# Fitting an antibody to glutamyl-tRNA reductase

The starting design is an antibody Fv whose heavy and light chains sit side by side on a mostly helical surface of Lentilactobacillus glutamyl-tRNA reductase.

Target sequence: MFVIYIGLDFKKLPLDIRENFVFSKSELPAANSALNSEKSILENVILSTCNRTEIYAVVDQIHTGQYYLKRFLARWFNVSLKEIEKFGSYSIKTGRDYSFI

Starting design: VH: DVQLQESGPSLVKPSQTLSLTCSVTGDSVSSRDWSWIRKFPGNRLEYMGYVDMMGITTYNPSLKSRISITRDTSKNQYYLDLNSVTTEDTATYYCANYNAVYWGQGTLVTVSA VL: DIVLTQSPATLSVTPGNSVSLSCRASQSVKRFLHWYQQKSHESPRLLIKYATILESGIPSRFSGSGSGTDFTLSINSVETEDFGMYFCQQTNSLPLTFGGGTKLEIK

Backbone model:
């Protein structure tokens, strides 16, 4: 199992799209549930503030997990996959991390 | 700025293949999941299937042996082929993205001899 | 297949009054239930996603509630532009399915 990450730092986004990637507090339960229902996503947490959105996910396969994480974001925010790939910061951590909520 | 438009014949004979095109503008066909949805007389909606961003298709089992959804990234289009049509396939056909934020205008296809 | 049963089939209302439209699933769809409006000669329009989340650009008089099998679309103070068909859709299980619709009409 692997931990994957995507970060959207709003300081690095054009002003016209900056608000497109914020999860409100009231949306987070639905967003976490929807992401958890994606293929390859075993566990996940979404952290969203006015400055950045961060997602950590435990996945069974790195490339498959990254695809379904990006697909979730594209579907949730109604943006293209190209926009998610352009503006996201991505990293891969080996091993399991259950210290998330 | 994403727009979808259906095109194709408005009349198809029974036993033939219904072939429709969805032209996409304002985004790449490879960047989203795209679907076909139809509305029968009497306002019943049916989700026919979709093609995801990897090109993998998912079809309604009621149509599985007859339906094909394909895409052409160079033309920025995706397609519906429905084989062996009957009068029961008379409907308004819509293209839409998977989460159905963008819809085409719809095209009425009548299946009649 | 998951069957979505919408009720009532037709709802007559005077503008300014509030209404609630029901969608019941044959088995749990969790919160993967979405609401659409379709006016005459128009394409469907997404109103509510994931049972409760208002789509961008949709008036705040629309709201959704429920989870599992019982869902409600509420329209507070119906306006003349709200008349038309309303459909629920589930995305919890394949095949994706729609409800039979509720027609909202002027009384």
């Amino acid at each position: 199992m692997f931990v994957i990450y995507i970060g959207l730092d709003f300081k690095k986004l054009p002003l016209d799209i900056r608000e497109n990637f914020v999860f409100s507090k009231s949306e987070l339960p639905a967003a976490n549930s929807a992401l958890n229902s994606e293929k390859s996503i075993l566990e996940n947490v979404i952290l969203s503030t006015c400055n950045r959105t961060e997602i950590y996910a435990v996945v069974d396969q790195i490339h498959t997990g990254q695809y379904y994480l990006k697909r979730f974001l594209a579907r949730w925010f109604n943006v293209s996959l190209k926009e998610i790939e352009k503006f996201g910061s991505y990293s891969i951590k080996t091993g399991r991390d259950y210290s998330f909520i | 700025d994403v727009q979808l438009q259906e095109s194709g014949p408005s009349l198809v004979k029974p036993s033939q293949t219904l072939s429709l095109t969805c032209s996409v503008t304002g985004d790449s066909v490879s960047s989203r999941d795209w679907s076909w949805i139809r509305k029968f007389p009497g306002n019943r909606l049916e989700y026919m299937g979709y093609v995801d961003m990897m090109g993998i298709t998912t079809y309604n089992p009621s149509l599985k042996s007859r339906i094909s959804i394909t895409r052409d990234t160079s033309k920025n289009q995706y397609y519906l082929d429905l084989n062996s049509v009957t009068t029961e396939d008379t409907a308004t056909y819509y293209c839409a993205n998977y989460n159905a934020v963008y819809w085409g205008q719809g095209t009425l296809v009548t299946v009649s001899a | 297949d998951i069957v979505l049963t919408q009720s009532p089939a037709t709802l007559s209302v005077t503008p300014g009054n509030s209404v609630s439209l029901s969608c019941r699933a044959s088995q749990s769809v969790k919160r993967f239930l979405h609401w659409y409006q379709q006016k005459s000669h128009e394409s469907p329009r997404l109103l509510i996603k994931y049972a409760t989340i208002l789509e961008s650009g949709i008036p705040s008089r629309f709201s959704g509630s429920g989870s599992g099998t019982d869902f409600t679309l509420s329209i507070n103070s119906v306006e003349t532009e709200d008349f038309g068909m309303y459909f629920c859709q589930q995305t919890n299980s394949l095949p994706l399915t729609f409800g039979g619709g509720t027609k909202l009409e002027i009384k």

Numbering runs sequentially along each chain. Antibody residues are marked heavy or light, and all others belong to the target.

The heavy chain covers the helix bearing Tyr67, Arg71 and Arg75, along with the Asn78–Ser80 loop and Leu81. The light chain rests on Glu27, Ala30, Ala34, Ser37 and Trp76. Verdicts on binding come from the interfaces of predicted structures, so structures and outcomes alike are computed, not measured. Each round is compared with the baseline, the best design so far.

## Round 1: light R31K

Light Arg31, in CDR-L1, packs against Ala30. What does another positively charged side chain do here?

Computed binding holds about level, and the baseline stays. Lysine only grazes Ala30, suggesting that arginine's contact contributes little.

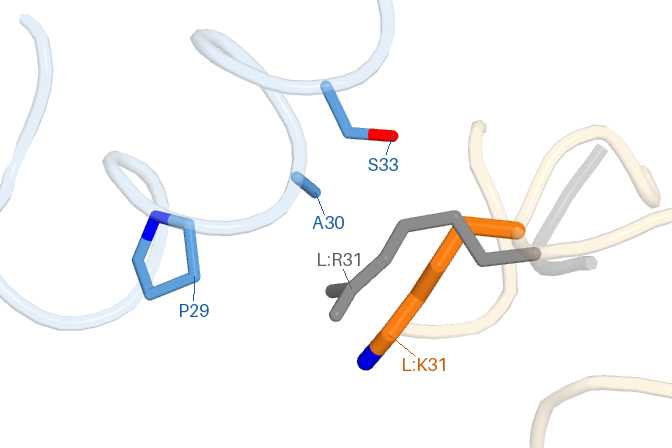
Light R31K near Pro29, Ala30 and Ser33, with the old side chain gray, the new one orange and target residues blue. These views use one predicted model apiece and draw its polar contacts as dashes; a bond that most other predictions lack is treated as absent in the text.

## Round 2: heavy R32L

In CDR-H1, heavy Arg32 hydrogen-bonds to Asn78 and lies against Val79 and Ser80. How does leucine compare?

The modelled interface deteriorates sharply, and the substitution is dropped. No reliable binding position emerges, perhaps because leucine is too short to cover this loop.

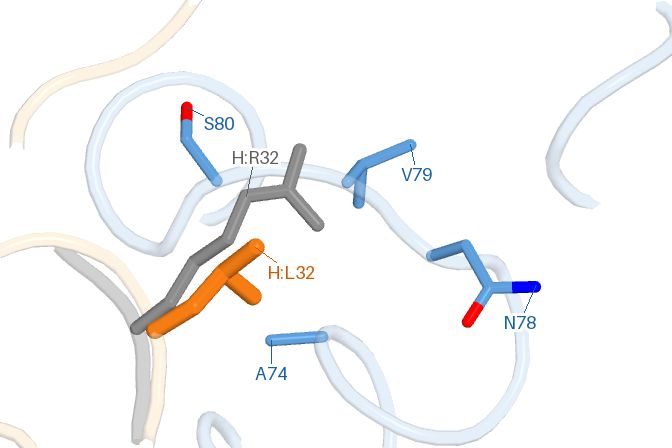
Heavy R32L beside Ala74, Asn78, Val79 and Ser80.

## Round 3: heavy S31G + R32W + M54R

Heavy Ser31 makes a backbone-to-backbone hydrogen bond with Leu81, heavy Arg32 covers the Asn78 loop, and heavy Met54, in CDR-H2, touches Tyr67. What happens when all three change?

The combination is predicted to strengthen binding and becomes the baseline. Glycine keeps the backbone bond, tryptophan spreads across Asn78, Val79 and Ser80, and arginine retains Tyr67 while hydrogen-bonding to Tyr68. A broad ring may supply coverage that leucine cannot, though no single substitution can be credited.

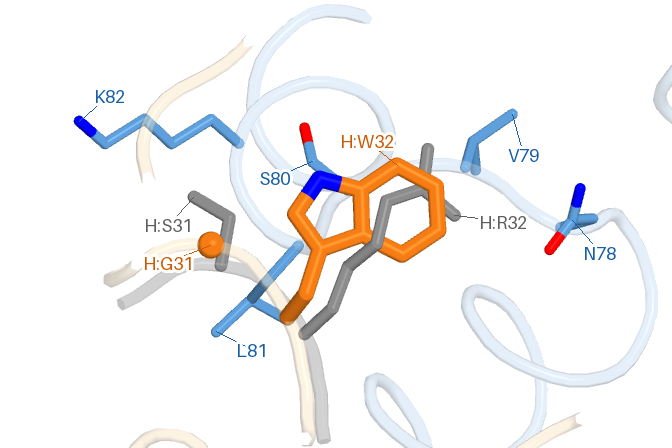
Heavy R32W and S31G along the target from Asn78 to Lys82.

## Round 4: heavy G31R + Y98Q + Y102N

Heavy Gly31 bonds to the Leu81 backbone, while in CDR-H3 heavy Tyr98 meets Arg75 and heavy Tyr102 meets Asn78. How do three polar replacements fare?

They bring a large predicted loss and are discarded. The antibody's placement becomes uncertain. Removing two aromatic surfaces could be responsible, as could crowding at the former glycine.

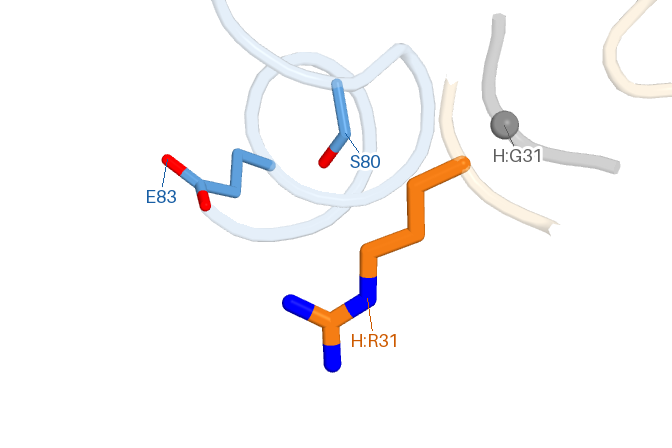
Heavy G31R near Ser80 and Glu83.

## Round 5: heavy N99E

Heavy Asn99 sits against Arg75 and hydrogen-bonds to its backbone. What does a negative charge do beside this arginine?

Computed binding falls steeply, so asparagine stays. The model finds no dependable arrangement. Glutamate cannot donate a side-chain hydrogen bond, and its length and charge may suit a spot near the target's backbone poorly.

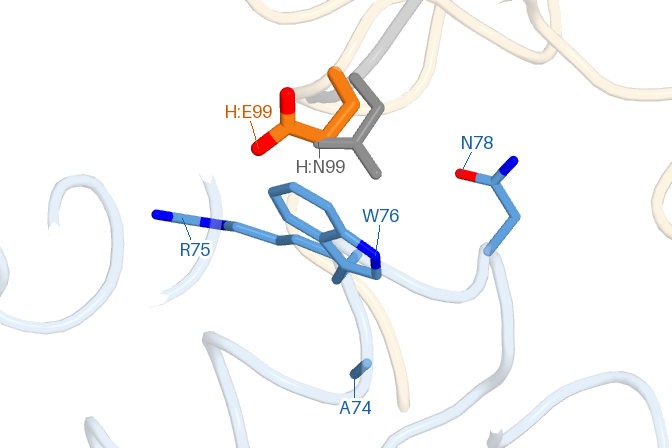
Heavy N99E beside Ala74, Arg75, Trp76 and Asn78.

## Round 6: heavy D27Q

Heavy Asp27, in CDR-H1, only brushes Ser80. Does a longer, neutral side chain make a difference?

It is predicted to weaken binding greatly and is set aside. The complex no longer has a convincing geometry, which so faint a contact does not explain.

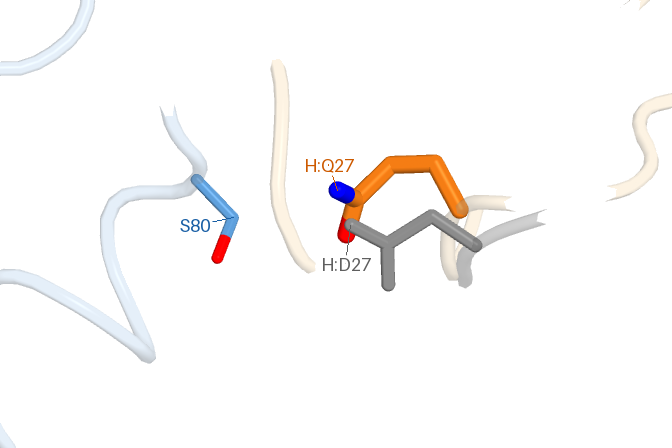
Heavy D27Q near Ser80.

## Round 7: heavy Y50E + D52V + Y98I

In CDR-H2, heavy Tyr50 skims Arg71 and Arg75, and heavy Asp52 has no consistent partner. Heavy Tyr98 rests on Arg75. What follows from exchanging them together?

The modelled interface deteriorates badly, leaving the baseline in place. No clear docking position remains. Aromatic rings pair well with arginine, so losing both tyrosines is a plausible cause, but the effects cannot be separated.

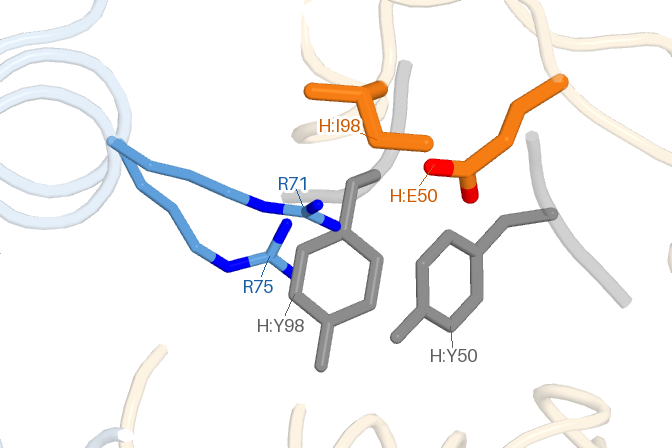
Heavy Y98I and Y50E near Arg71 and Arg75.

## Round 8: light R31Y

In the current baseline, light Arg31 contacts Pro29 and Ala30. How does an aromatic ring sit there?

The result is a large predicted gain and a new baseline. Tyrosine touches the same residues. Elsewhere, heavy Asn99 gains a hydrogen bond to Asn78, and light Tyr50 loses Ala34. A flat ring probably fits this small nonpolar patch better than flexible, charged arginine or lysine.

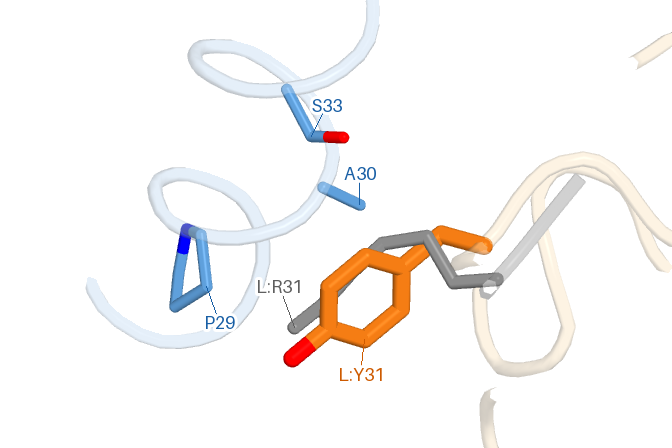
Light R31Y against Pro29, Ala30 and Ser33.

## Round 9: heavy Y98D + light F32Y

Heavy Tyr98 leans on Arg75, and light Phe32, in CDR-L1, on Ala34 and Ser37. What comes of adding an acid at one site and a hydroxyl at the other?

Computed binding drops far below the baseline, and neither is kept. The model cannot place the antibody with confidence. Aspartate may not make up for the lost ring, or the hydroxyl may crowd the helix.

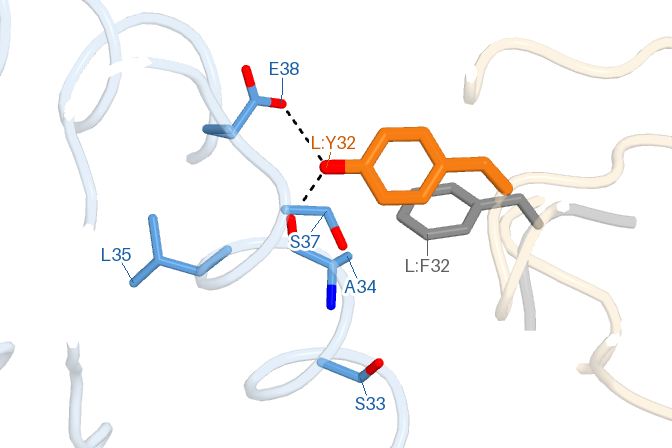
Light F32Y near Ser33, Ala34, Leu35, Ser37 and Glu38.

## Round 10: light F32T + I53Y

Light Phe32 covers Ala34 and Ser37, while light Ile53, in CDR-L2, touches Glu27 and Trp76. What if the first shrinks and the second grows?

The pair is predicted to weaken binding severely and is dropped. Tyrosine keeps isoleucine's partners, but threonine makes no lasting contact. Light Tyr50 regains Ala34, and heavy Asn99 loses its Asn78 bond. The missing phenyl ring is the likelier cause, though it is not tested alone.

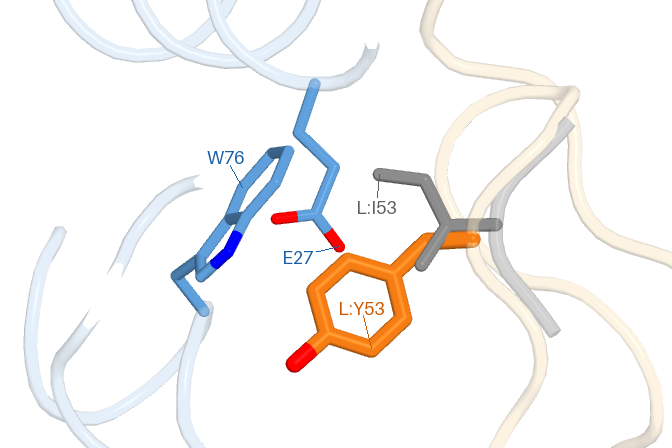
Light I53Y beside Glu27 and Trp76.

## Round 11: heavy D33R + R54H

Heavy Asp33, in CDR-H1, forms a salt bridge with Arg75. Heavy Arg54 contacts Tyr67 and hydrogen-bonds to Tyr68. How does the interface respond to arginine and histidine?

A steep predicted loss leaves the baseline unchanged. No trustworthy complex emerges. Placing a positive charge opposite Arg75 probably turns attraction into repulsion, although histidine may contribute.

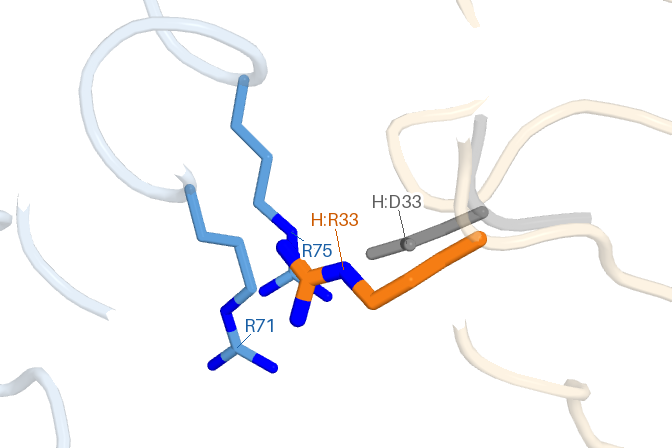
Heavy D33R, overlaid on the baseline's pose, near Arg71 and Arg75.

## Round 12: heavy R54L

Heavy Arg54 engages both Tyr67 and Tyr68. What does a purely nonpolar side chain change?

Computed binding scarcely moves, and arginine remains. Leucine keeps the Tyr67 contact without bonding to Tyr68, so that hydrogen bond appears dispensable.

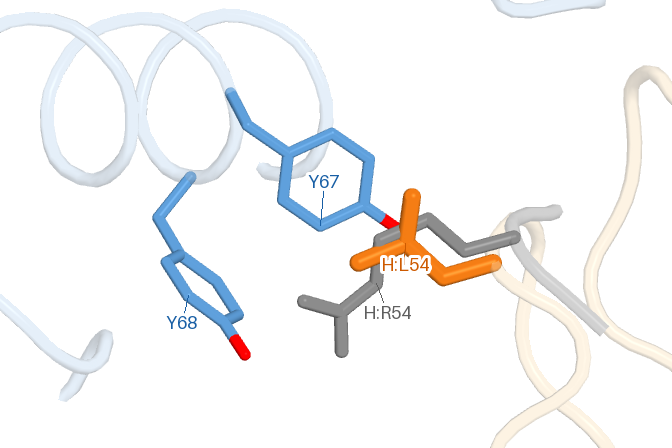
Heavy R54L beside Tyr67 and Tyr68.

## Round 13: heavy S30T + heavy D52L + light Y31R

Heavy Ser30, in CDR-H1, grazes Lys82, and heavy Asp52 grazes Tyr67. Light Tyr31 lies on Pro29 and Ala30. Where do these three substitutions lead?

The modelled interface deteriorates markedly, and none is carried forward. The antibody finds no settled position. Reversing round 8 probably accounts for some of this, but earlier designs dock with that arginine, so the heavy substitutions may matter too.

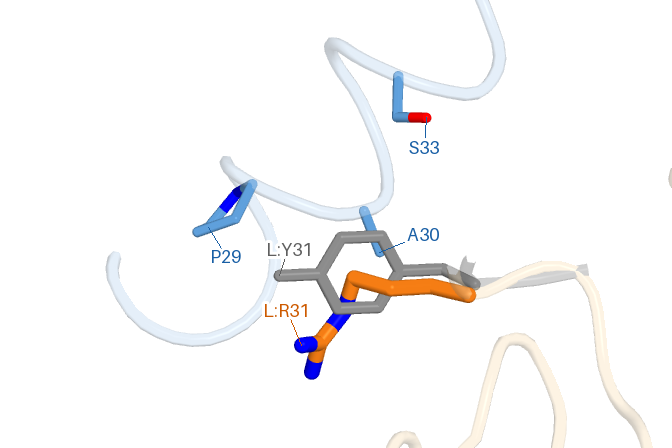
Light Y31R, overlaid on the baseline's pose, near Pro29, Ala30 and Ser33.

## Round 14: heavy D33E + N99T

Heavy Asp33 pairs with Arg75. Heavy Asn99 packs against that arginine and hydrogen-bonds to its backbone and to Asn78. What do a longer acid and a compact alcohol do?

Computed binding goes up, making this the baseline. Glutamate keeps the salt bridge, and threonine keeps the Arg75 packing and Asn78 bond. The Arg75 backbone bond disappears, as does one from light Lys49 to the Trp76 backbone. The contacts do not explain the gain, which could come from either substitution.

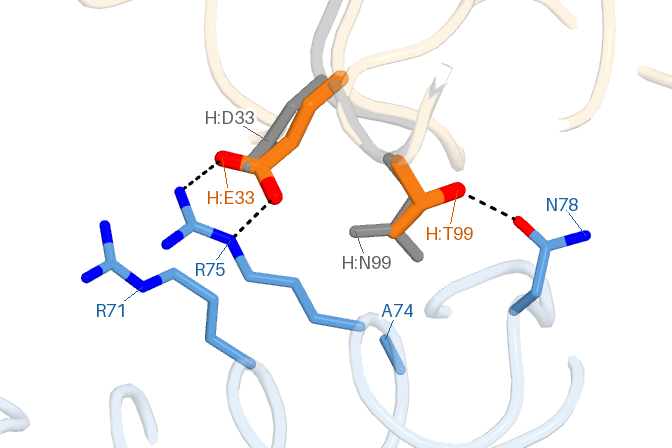
Heavy N99T and D33E near Arg71, Ala74, Arg75 and Asn78.

## Round 15: light E55M

Light Glu55, in CDR-L2, has no regular contact with the target. What does methionine do in its place?

The modelled interface is about as good as before, so the baseline stands. Methionine just reaches Asn78. Light Lys49 recovers its Trp76 backbone bond while heavy Asn97 loses a bond to Asn78, changes that may offset each other.

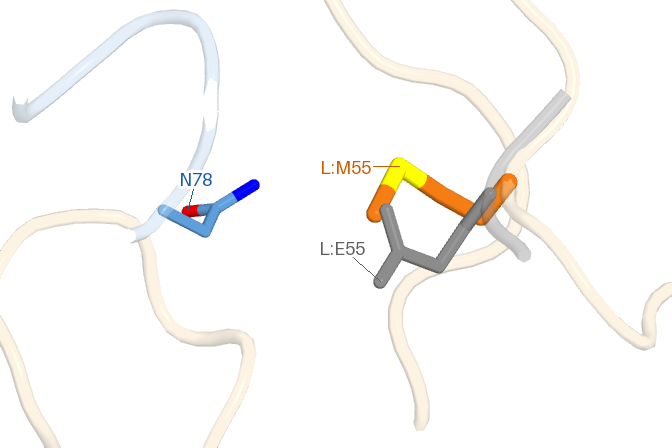
Light E55M near Asn78.

## What this target wants

The best design comes from round 14 and carries heavy S31G + R32W + D33E + M54R + N99T with light R31Y. Its interface is modelled with confidence, and its predicted binding is far stronger than the starting design's.

Final design: VH: DVQLQESGPSLVKPSQTLSLTCSVTGDSVSGWEWSWIRKFPGNRLEYMGYVDMRGITTYNPSLKSRISITRDTSKNQYYLDLNSVTTEDTATYYCANYTAVYWGQGTLVTVSA VL: DIVLTQSPATLSVTPGNSVSLSCRASQSVKYFLHWYQQKSHESPRLLIKYATILESGIPSRFSGSGSGTDFTLSINSVETEDFGMYFCQQTNSLPLTFGGGTKLEIK

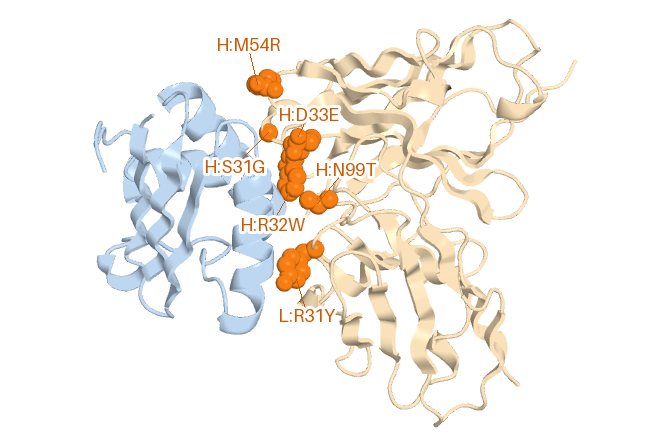
The final complex, with the target pale blue, the antibody pale orange and side chains that differ from the start as orange spheres.

The predictions favor aromatic cover for the helix running through Pro29 to Ser37. Tyrosine at light 31 is the clearest single gain, and phenylalanine at light 32 appears worth keeping. Light Tyr50 and light Ile53 cover Trp76.

Around Arg75, they favor an acid at heavy 33, tyrosine at heavy 98 and a small, neutral polar residue at heavy 99 that can bond to Asn78. The Asn78–Ser80 loop suits a large side chain such as tryptophan at heavy 32, while heavy 31 holds Leu81 through its backbone. Heavy Met53 packs against Tyr67, Arg71 and Leu81, and heavy 54 accepts arginine or leucine against Tyr67.

The substitutions to avoid on their own evidence are heavy R32L, N99E and D27Q, each a large predicted loss. Reversing the charge at heavy 33 or replacing heavy Tyr98, heavy Asp52 or light Phe32 also looks risky, though these are tested only in combinations.